Student: The target is a DinB-like domain-containing protein from Bacteroidota.

Target sequence: MPEFDFSPITEGIYNVIETEEKVLTSLPEETITQKRNRQNRTIKQILGHLIDSTSNNHQRMIRLQYSKDLLFFPDYRQDNDLWIALQDYQHTDWNNLIQLWKFFNLHIIQVIKSVDQTKLDSYWCDFEGTKVTLKEMIEGYLDHLNLHIQEIHELI

Starting minibinder sequence: MTVAERILEKLAKVRGSEISETNELELKLVAKGLKYYLEENGEDKELDPKSIEKAVRKGFLYIGDHDEEDVNELVEVLSQFSSEELRELIKELE

Predicted structure:
Amino acid sequence: MPEFDFSPITEGIYNVIETEEKVLTSLPEETITQKRNRQNRTIKQILGHLIDSTSNNHQRMIRLQYSKDLLFFPDYRQDNDLWIALQDYQHTDWNNLIQLWKFFNLHIIQVIKSVDQTKLDSYWCDFEGTKVTLKEMIEGYLDHLNLHIQEIHELI
Amino acid sequence: MTVAERILEKLAKVRGSEISETNELELKLVAKGLKYYLEENGEDKELDPKSIEKAVRKGFLYIGDHDEEDVNELVEVLSQFSSEELRELIKELE
């Protein structure tokens, strides 16, 4: 009964939080609100998107451990720009966004550490029928986090 | 020139932008999606454009979100490469 070792993922998430909180806290208001990436998002809006992504992944990680039926979770098809607008991340307090992002991701670390290893093959499907297992979600979480952190850095 | 480097050059041209570290991280995610897609569907699976789209979506679905424009651009570029070249991409980015 060998368990998968997710410590590289949880340690990686922790290291990103520790390093990037300091970087993000240092950024001036002009930097976080004016430059926009190719998708027309500011640093504030990119961090807001990370919070939204964490929220969706949190729901999936929990529900996959107890769902009896195939979990269809269409949130990945939700209009990201609408979510950014509805939460008005552009005008939200910067420190509050950083703290929400930090503590939500610290909680993801706890969810991954506590995962029921017997449920790792449980999966959800996208609208095209593509299967994503709980194991795959955990293994890919850090890569997605790093992708958007890098997008933020390229706007500094 | 590696397959990854060739893909990044074409992607930058399609997007009208310079190659960046963000693009390199994005391509690692795509390579992981290709790897898992082949594991599910057969290591010898022909990677036609529809198969490539499913693989790209698989790479983004680890995190549960993506933008459709990014998927479309990646499919456009990756479809210019043979299945053998895309298998080499996986090896390069492992």
């Amino acid at each position: 009964m060998p368990e998968f070792d997710f410590s590289p993922i949880t340690e990686g998430i922790y290291n990103v939080i520790e390093t990037e909180e300091k970087v993000l806290t240092s950024l001036p208001e002009e930097t976080i609100t004016q430059k926009r990436n190719r998708q027309n998002r500011t640093i504030k809006q990119i961090l807001g998107h990370l919070i939204d992504s964490t929220s969706n992944n949190h729901q999936r990680m929990i529900r996959l451990q107890y769902s009896k039926d195939l979990l269809f979770f269409p949130d990945y098809r939700q209009d990201n720009d609408l979510w950014i607008a509805l939460q008005d991340y552009q005008h939200t307090d910067w420190n509050n966004l950083i703290q929400l992002w930090k503590f939500f991701n610290l909680h993801i670390i706890q969810v991954i550490k506590s995962v029921d290893q017997t449920k790792l093959d449980s999966y959800w499907c996208d609208f095209e029928g593509t299967k994503v297992t709980l194991k795959e979600m955990i293994e890919g979480y850090l890569d997605h986090l790093n992708l958007h952190i890098q997008e933020i850095h390229e706007l500094i | 020139m590696t397959v990854a480097e060739r893909i990044l050059e074409k992607l930058a041209k399609v997007r009208g932008s310079e190659i960046s570290e963000t693009n390199e991280l994005e391509l690692k995610l795509v390579a992981k999606g290709l790897k898992y897609y082949l594991e599910e569907n057969g290591e010898d699976k022909e990677l036609d454009p529809k198969s490539i789209e499913k693989a790209v979506r698989k790479g983004f679905l680890y995190i549960g979100d993506h933008d459709e424009e990014d998927v479309n651009e990646l499919v456009e570029v990756l479809s210019q490469f043979s299945s053998e070249e895309l298998r080499e991409l996986i090896k390069e980015l492992e």

All structures and binding changes here are computational predictions, not experimental observations.

How does the binder mutation L25V fare?

Tutor: It is strongly disfavored by the calculation, so the starting design remains the incumbent. L25, in helix 2, rests against target L147 and Q150. The variant has no reliable bound arrangement, so its contacts are unknown, but the shorter valine probably cannot reach that surface as well.

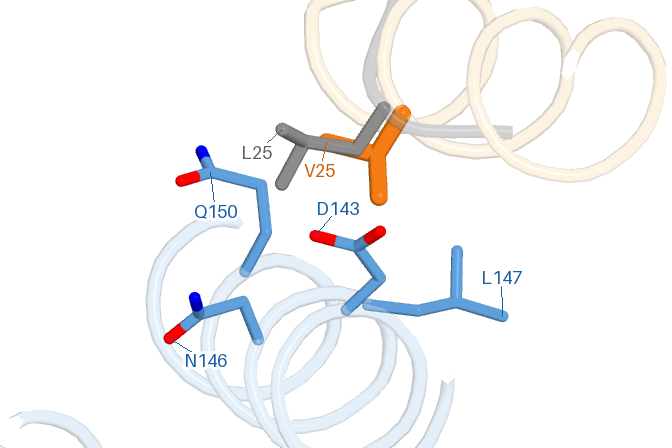
L25V beside target D143, N146, L147 and Q150, with the old side chain gray, the new one orange and target residues blue. Each close-up shows one of several predicted models, with close polar atoms joined by dashes; the text counts only contacts that most of the models share.

Student: What about K58L, in helix 3?

Tutor: The modelled interaction gets much weaker. K58 lies against target T130, hydrogen-bonds to the backbone of K131 and forms a salt bridge with E136. The variant's placement is uncertain, but leucine can supply neither polar interaction, a likely reason for the loss.

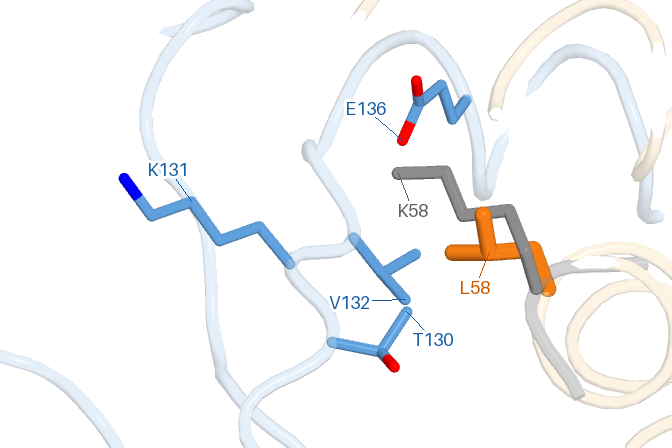
K58L overlaid on the earlier pose, with target T130, K131, V132 and E136.

Student: And Y62E, in the same helix?

Tutor: It is predicted to impair binding severely, leaving no trustworthy complex. Y62 sits against target E136 and G140. Glutamate removes the broad aromatic ring and would bring negative charge near target E136, and either could hurt.

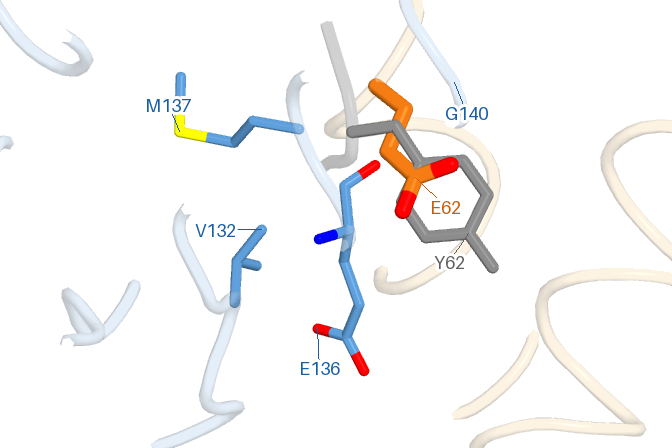
Y62E overlaid on the earlier pose, with target V132, E136, M137 and G140.

Student: What does K32Y do in helix 2?

Tutor: The calculation heavily disfavors it. K32 forms a salt bridge with target D143. Where the variant sits is unclear, but tyrosine has no positive charge to offer that aspartate, and its rigid ring may fit poorly.

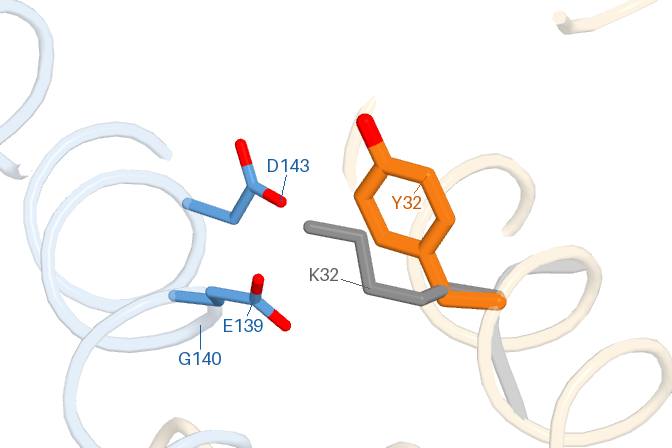
K32Y overlaid on the earlier pose, with target E139, G140 and D143.

Student: How does L61E compare with the incumbent?

Tutor: Predicted binding is far weaker, with no dependable placement. From helix 3, L61 nestles among target Y76, W124, D126, T130 and V132. Burying a carboxylate in this largely nonpolar patch, beside an aspartate, is probably costly.

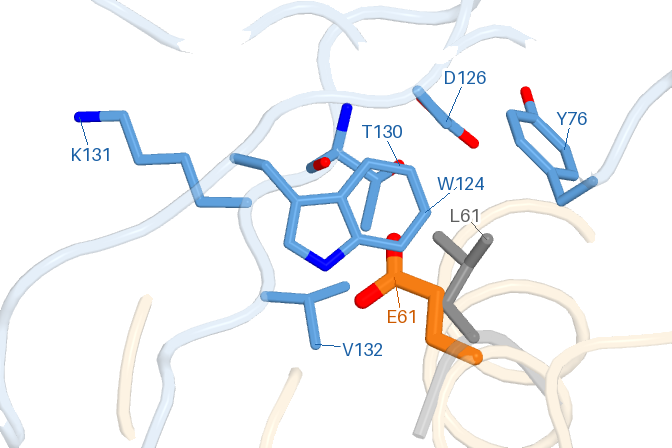
L61E overlaid on the earlier pose, with target Y76, W124, D126, T130 and V132.

Student: And L61D?

Tutor: This too is strongly disfavored by the calculation, and its contacts are unresolved. Aspartate carries the same charge on a shorter side chain. Together, the two variants suggest that this patch prefers a hydrophobic partner to an acid of either length.

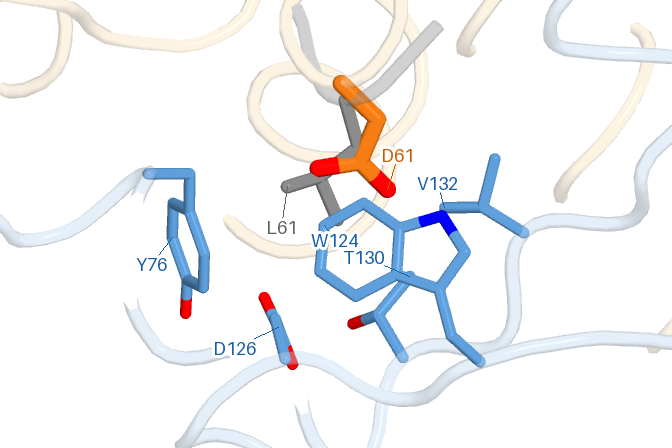
L61D overlaid on the earlier pose, with target Y76, W124, D126, T130 and V132.

Student: What happens with K58N?

Tutor: The modelled interaction weakens sharply, and no clear pose emerges. Asparagine can form hydrogen bonds, but it is short and neutral. Like leucine, it probably lacks the reach and charge needed to engage both target E136 and the K131 backbone.

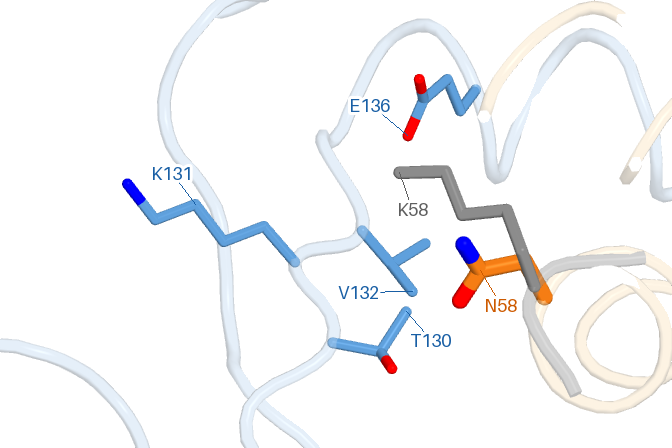
K58N overlaid on the earlier pose, with target T130, K131, V132 and E136.

Student: What about E21H, at the start of helix 2?

Tutor: Predicted binding is about the same, so the incumbent stays. Both residues lean on target Q150 and hydrogen-bond to target E154 through their own backbone, which may explain the tolerance. Elsewhere, binder R57 loses contact with target F127 at no evident cost.

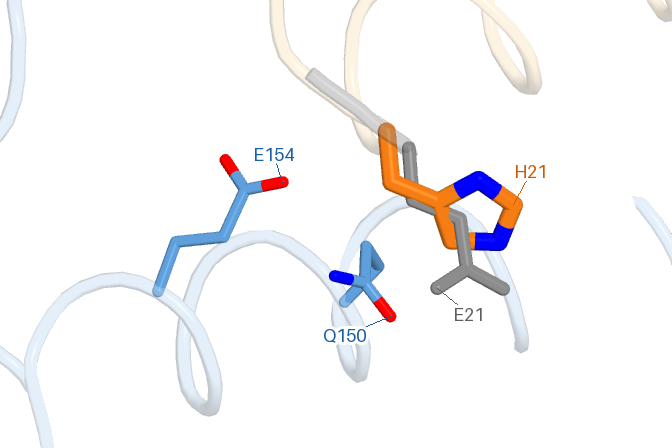
E21H with target Q150 and E154.

Student: And its neighbor, T22V?

Tutor: It is predicted to impair binding greatly. T22 touches target E151 and hydrogen-bonds to E154 through both backbone and side chain. The variant cannot be placed reliably, but valine is nearly threonine's shape, which points to the missing hydroxyl as the cause.

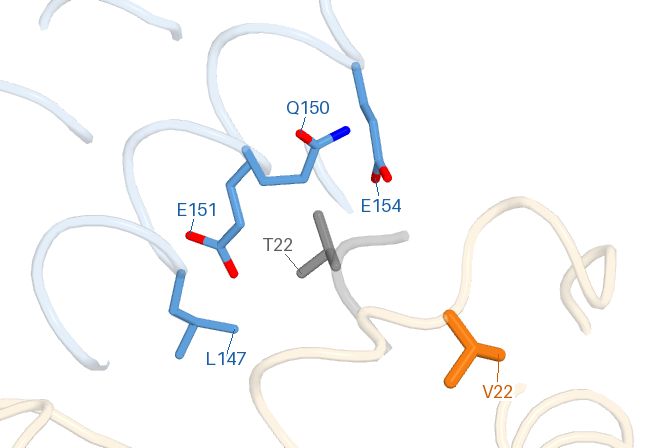
T22V overlaid on the earlier pose, with target L147, Q150, E151 and E154.

Student: How does G64F fare, in the loop after helix 3?

Tutor: The calculation disfavors it by a wide margin and yields no convincing complex. G64 only grazes target N57, R60 and Y76. There may be no room for a ring, or the loop may need backbone angles that glycine adopts most easily.

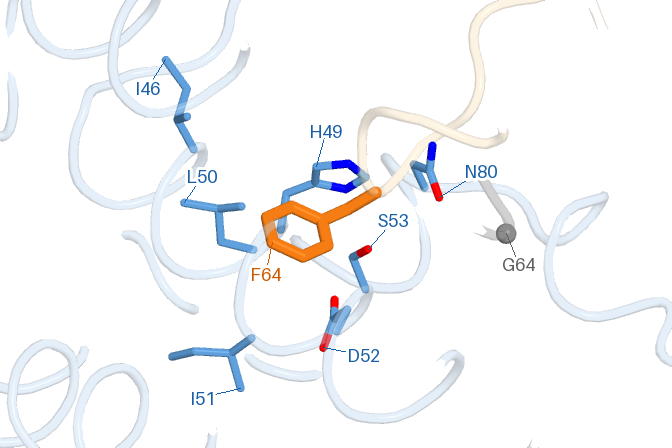
G64F overlaid on the earlier pose, with target residues including H49, D52, S53 and N80.

Student: What about G64S?

Tutor: Again the modelled interaction gets much weaker, with the binder's position uncertain. Since even a small side chain is poorly tolerated, the ring's bulk is unlikely to be the whole story. A very tight space or a glycine-specific turn would fit both variants.

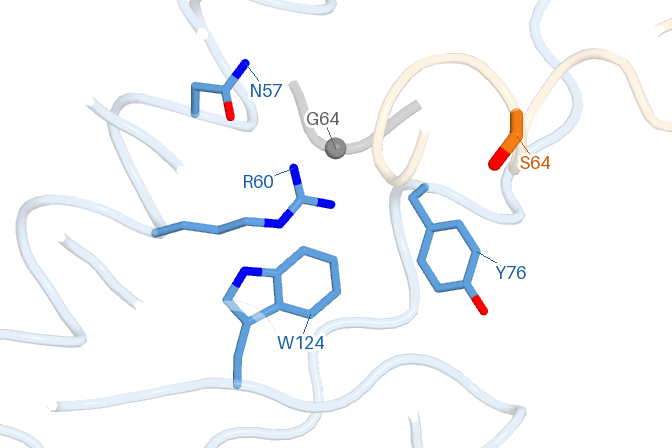
G64S overlaid on the earlier pose, with target N57, R60, Y76 and W124.

Student: And H66D, in that loop?

Tutor: The calculation is essentially indifferent, and the mutation is not kept. H66 rests on target Y76, whereas D66 makes a backbone hydrogen bond to target N80. Binder D67 loses its own bond to N80, and binder R57 comes near the like-charged target R77. These changes may roughly balance.

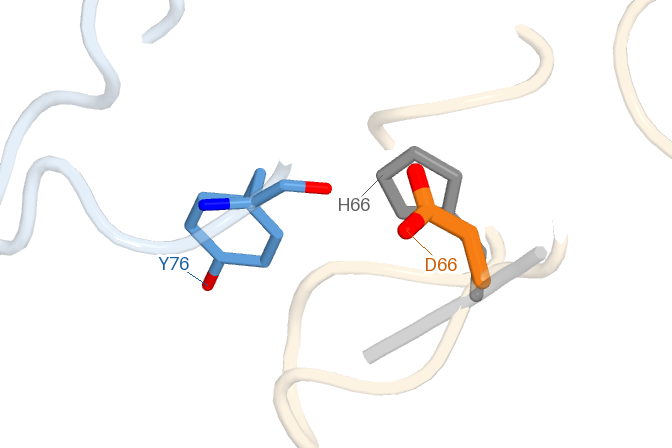
H66D with target Y76.

Student: What does R15D do in helix 1?

Tutor: It is predicted to impair binding markedly, with no credible pose. R15 lies against target R38 despite their shared positive charge, so charge alone would favor aspartate. Losing arginine's long contact surface may matter, but the contacts do not really explain this result.

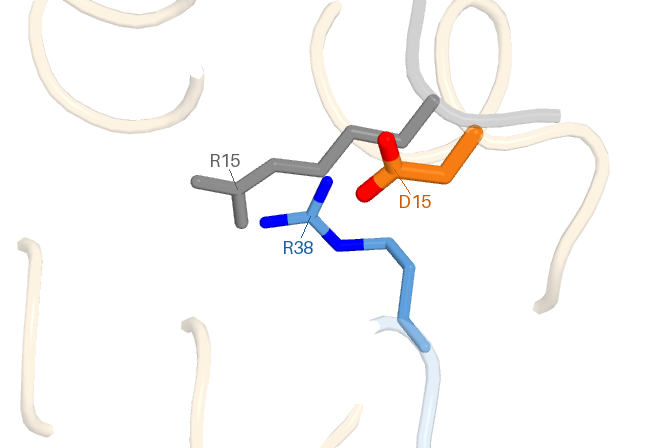
R15D overlaid on the earlier pose, with target R38.

Student: How about K58E?

Tutor: It is strongly disfavored by the calculation. Its geometry is unsettled, but glutamate would face target E136 with the same charge. Leucine, asparagine and glutamate all fare badly here, consistent with a need for lysine's long, positive side chain.

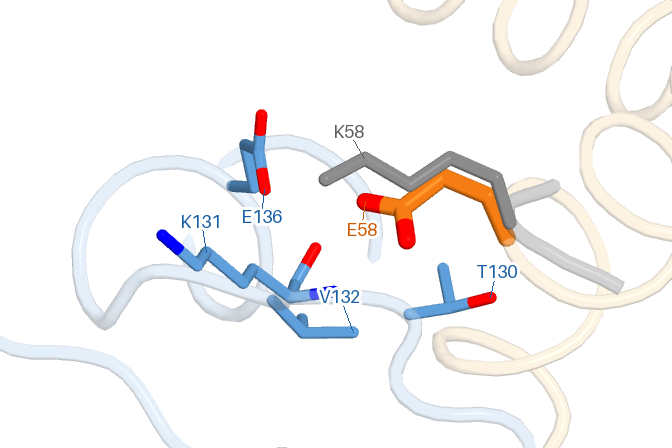
K58E overlaid on the earlier pose, with target T130, K131, V132 and E136.

Student: And S20N, in the loop before helix 2?

Tutor: The modelled interaction is practically unchanged, so the starting design is still the incumbent. Asparagine retains serine's hydrogen bond to target E154 and also rests against that residue, while binder R57 loses contact with target F127. Either small polar side chain seems adequate.

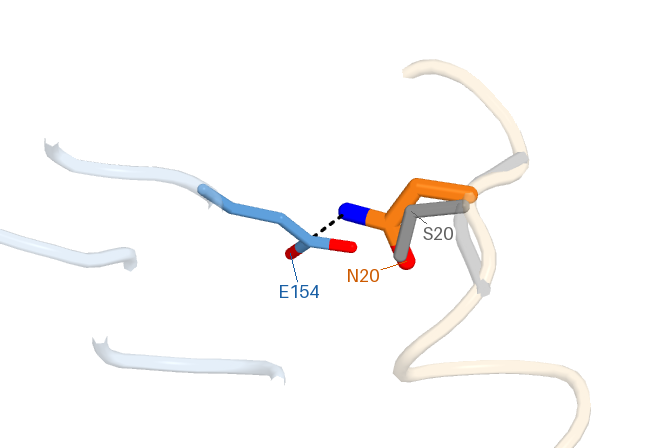
S20N with target E154.

Student: What happens with E53R, in helix 3?

Tutor: It is strongly favored by the calculation and becomes the incumbent. E53 puts negative charge near target E128, whereas R53 forms a salt bridge with it. Binder R57 also gains salt bridges to target D126 and E128, and binder D65 gains a hydrogen bond to target H148. Removing the repulsion plausibly lets the helix settle against this acidic patch.

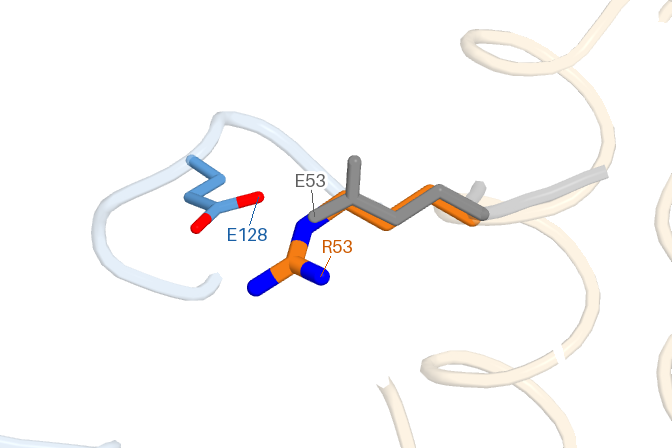
E53R with target E128.

Student: With E53R in place, what does E26L do?

Tutor: It is predicted to impair binding and is not kept. Both side chains, in helix 2, merely brush target L147. Elsewhere, binder S20 loses its hydrogen bond to target E154, binder R53 its salt bridge to target E128, and binder L61 its contact with target Y76. These losses may outweigh a new hydrogen bond from binder D65 to target N80, though why they arise is unclear.

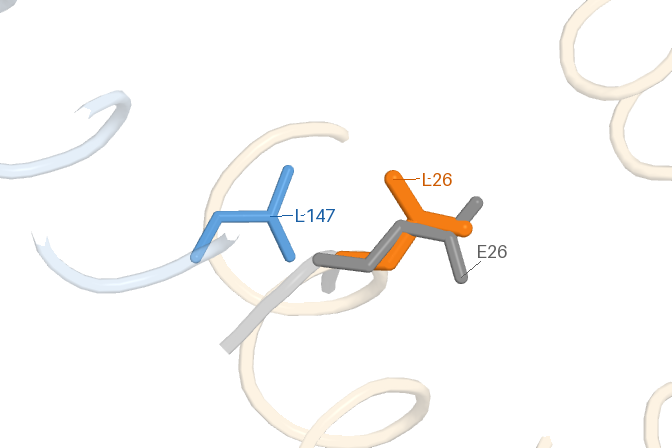
E26L with target L147.

Student: And L29I, on the same incumbent?

Tutor: The modelled interaction gets stronger, making this variant the incumbent. L29, in helix 2, has no consistent target contact, but I29 sits against target D143. Binder Y62 gains a hydrogen bond to the backbone of target E139, while binder D67 loses one to target N80. Isoleucine branches nearer the backbone, which may suit this surface better.

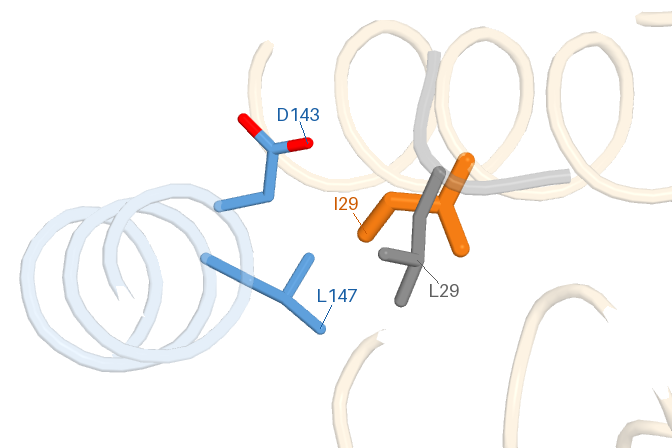
L29I with target D143 and L147.

Student: Which design is best overall?

Tutor: The one carrying E53R and L29I, which is predicted to bind far better than the start and has a confidently modelled interface.

Its sequence: MTVAERILEKLAKVRGSEISETNELELKIVAKGLKYYLEENGEDKELDPKSIRKAVRKGFLYIGDHDEEDVNELVEVLSQFSSEELRELIKELE

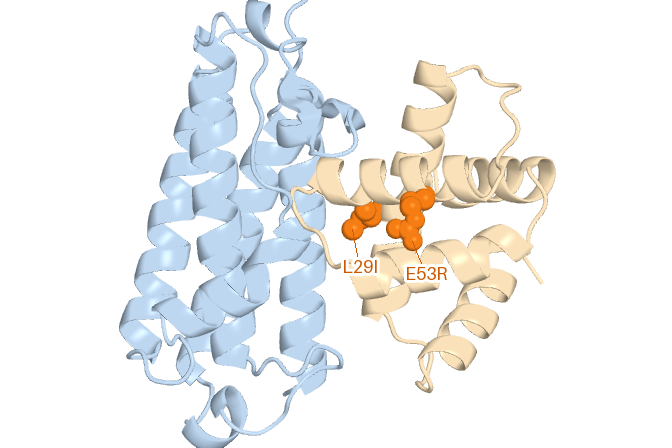
The whole final complex, with the target pale blue, the binder pale orange and the side chains changed by E53R and L29I as orange spheres.

Student: So what does this target want from a binder?

Tutor: The predictions favor positive side chains facing its acidic residues: binder K32 at target D143, binder K58 at target E136, and binder R57 at target D75, D126 and E128. They also favor arginine over glutamate at binder position 53. Its own salt bridge is absent from the final model, so removing the acid may matter as much as forming that pair.

For close packing, they favor leucine at binder position 61 against target W124 and V132, tyrosine at 62 over target G140, leucine at 25 against target L147, and isoleucine at 29. Near target E154, they favor the hydroxyl-bearing binder T22, while binder positions 20 and 21 tolerate the polar replacements tried, as does 66 in the other contacting loop. Binder D65 bonds to target histidines, and binder D70 and E73 pair with target R38, though no variant tests those positions.

The predictions argue against acids at binder positions 58, 61 and 62, removing the charge of K32 or K58, shortening L25, or adding a side chain at G64. They also favor keeping binder R15 and E26 over the replacements tried, although the contacts alone would not suggest it.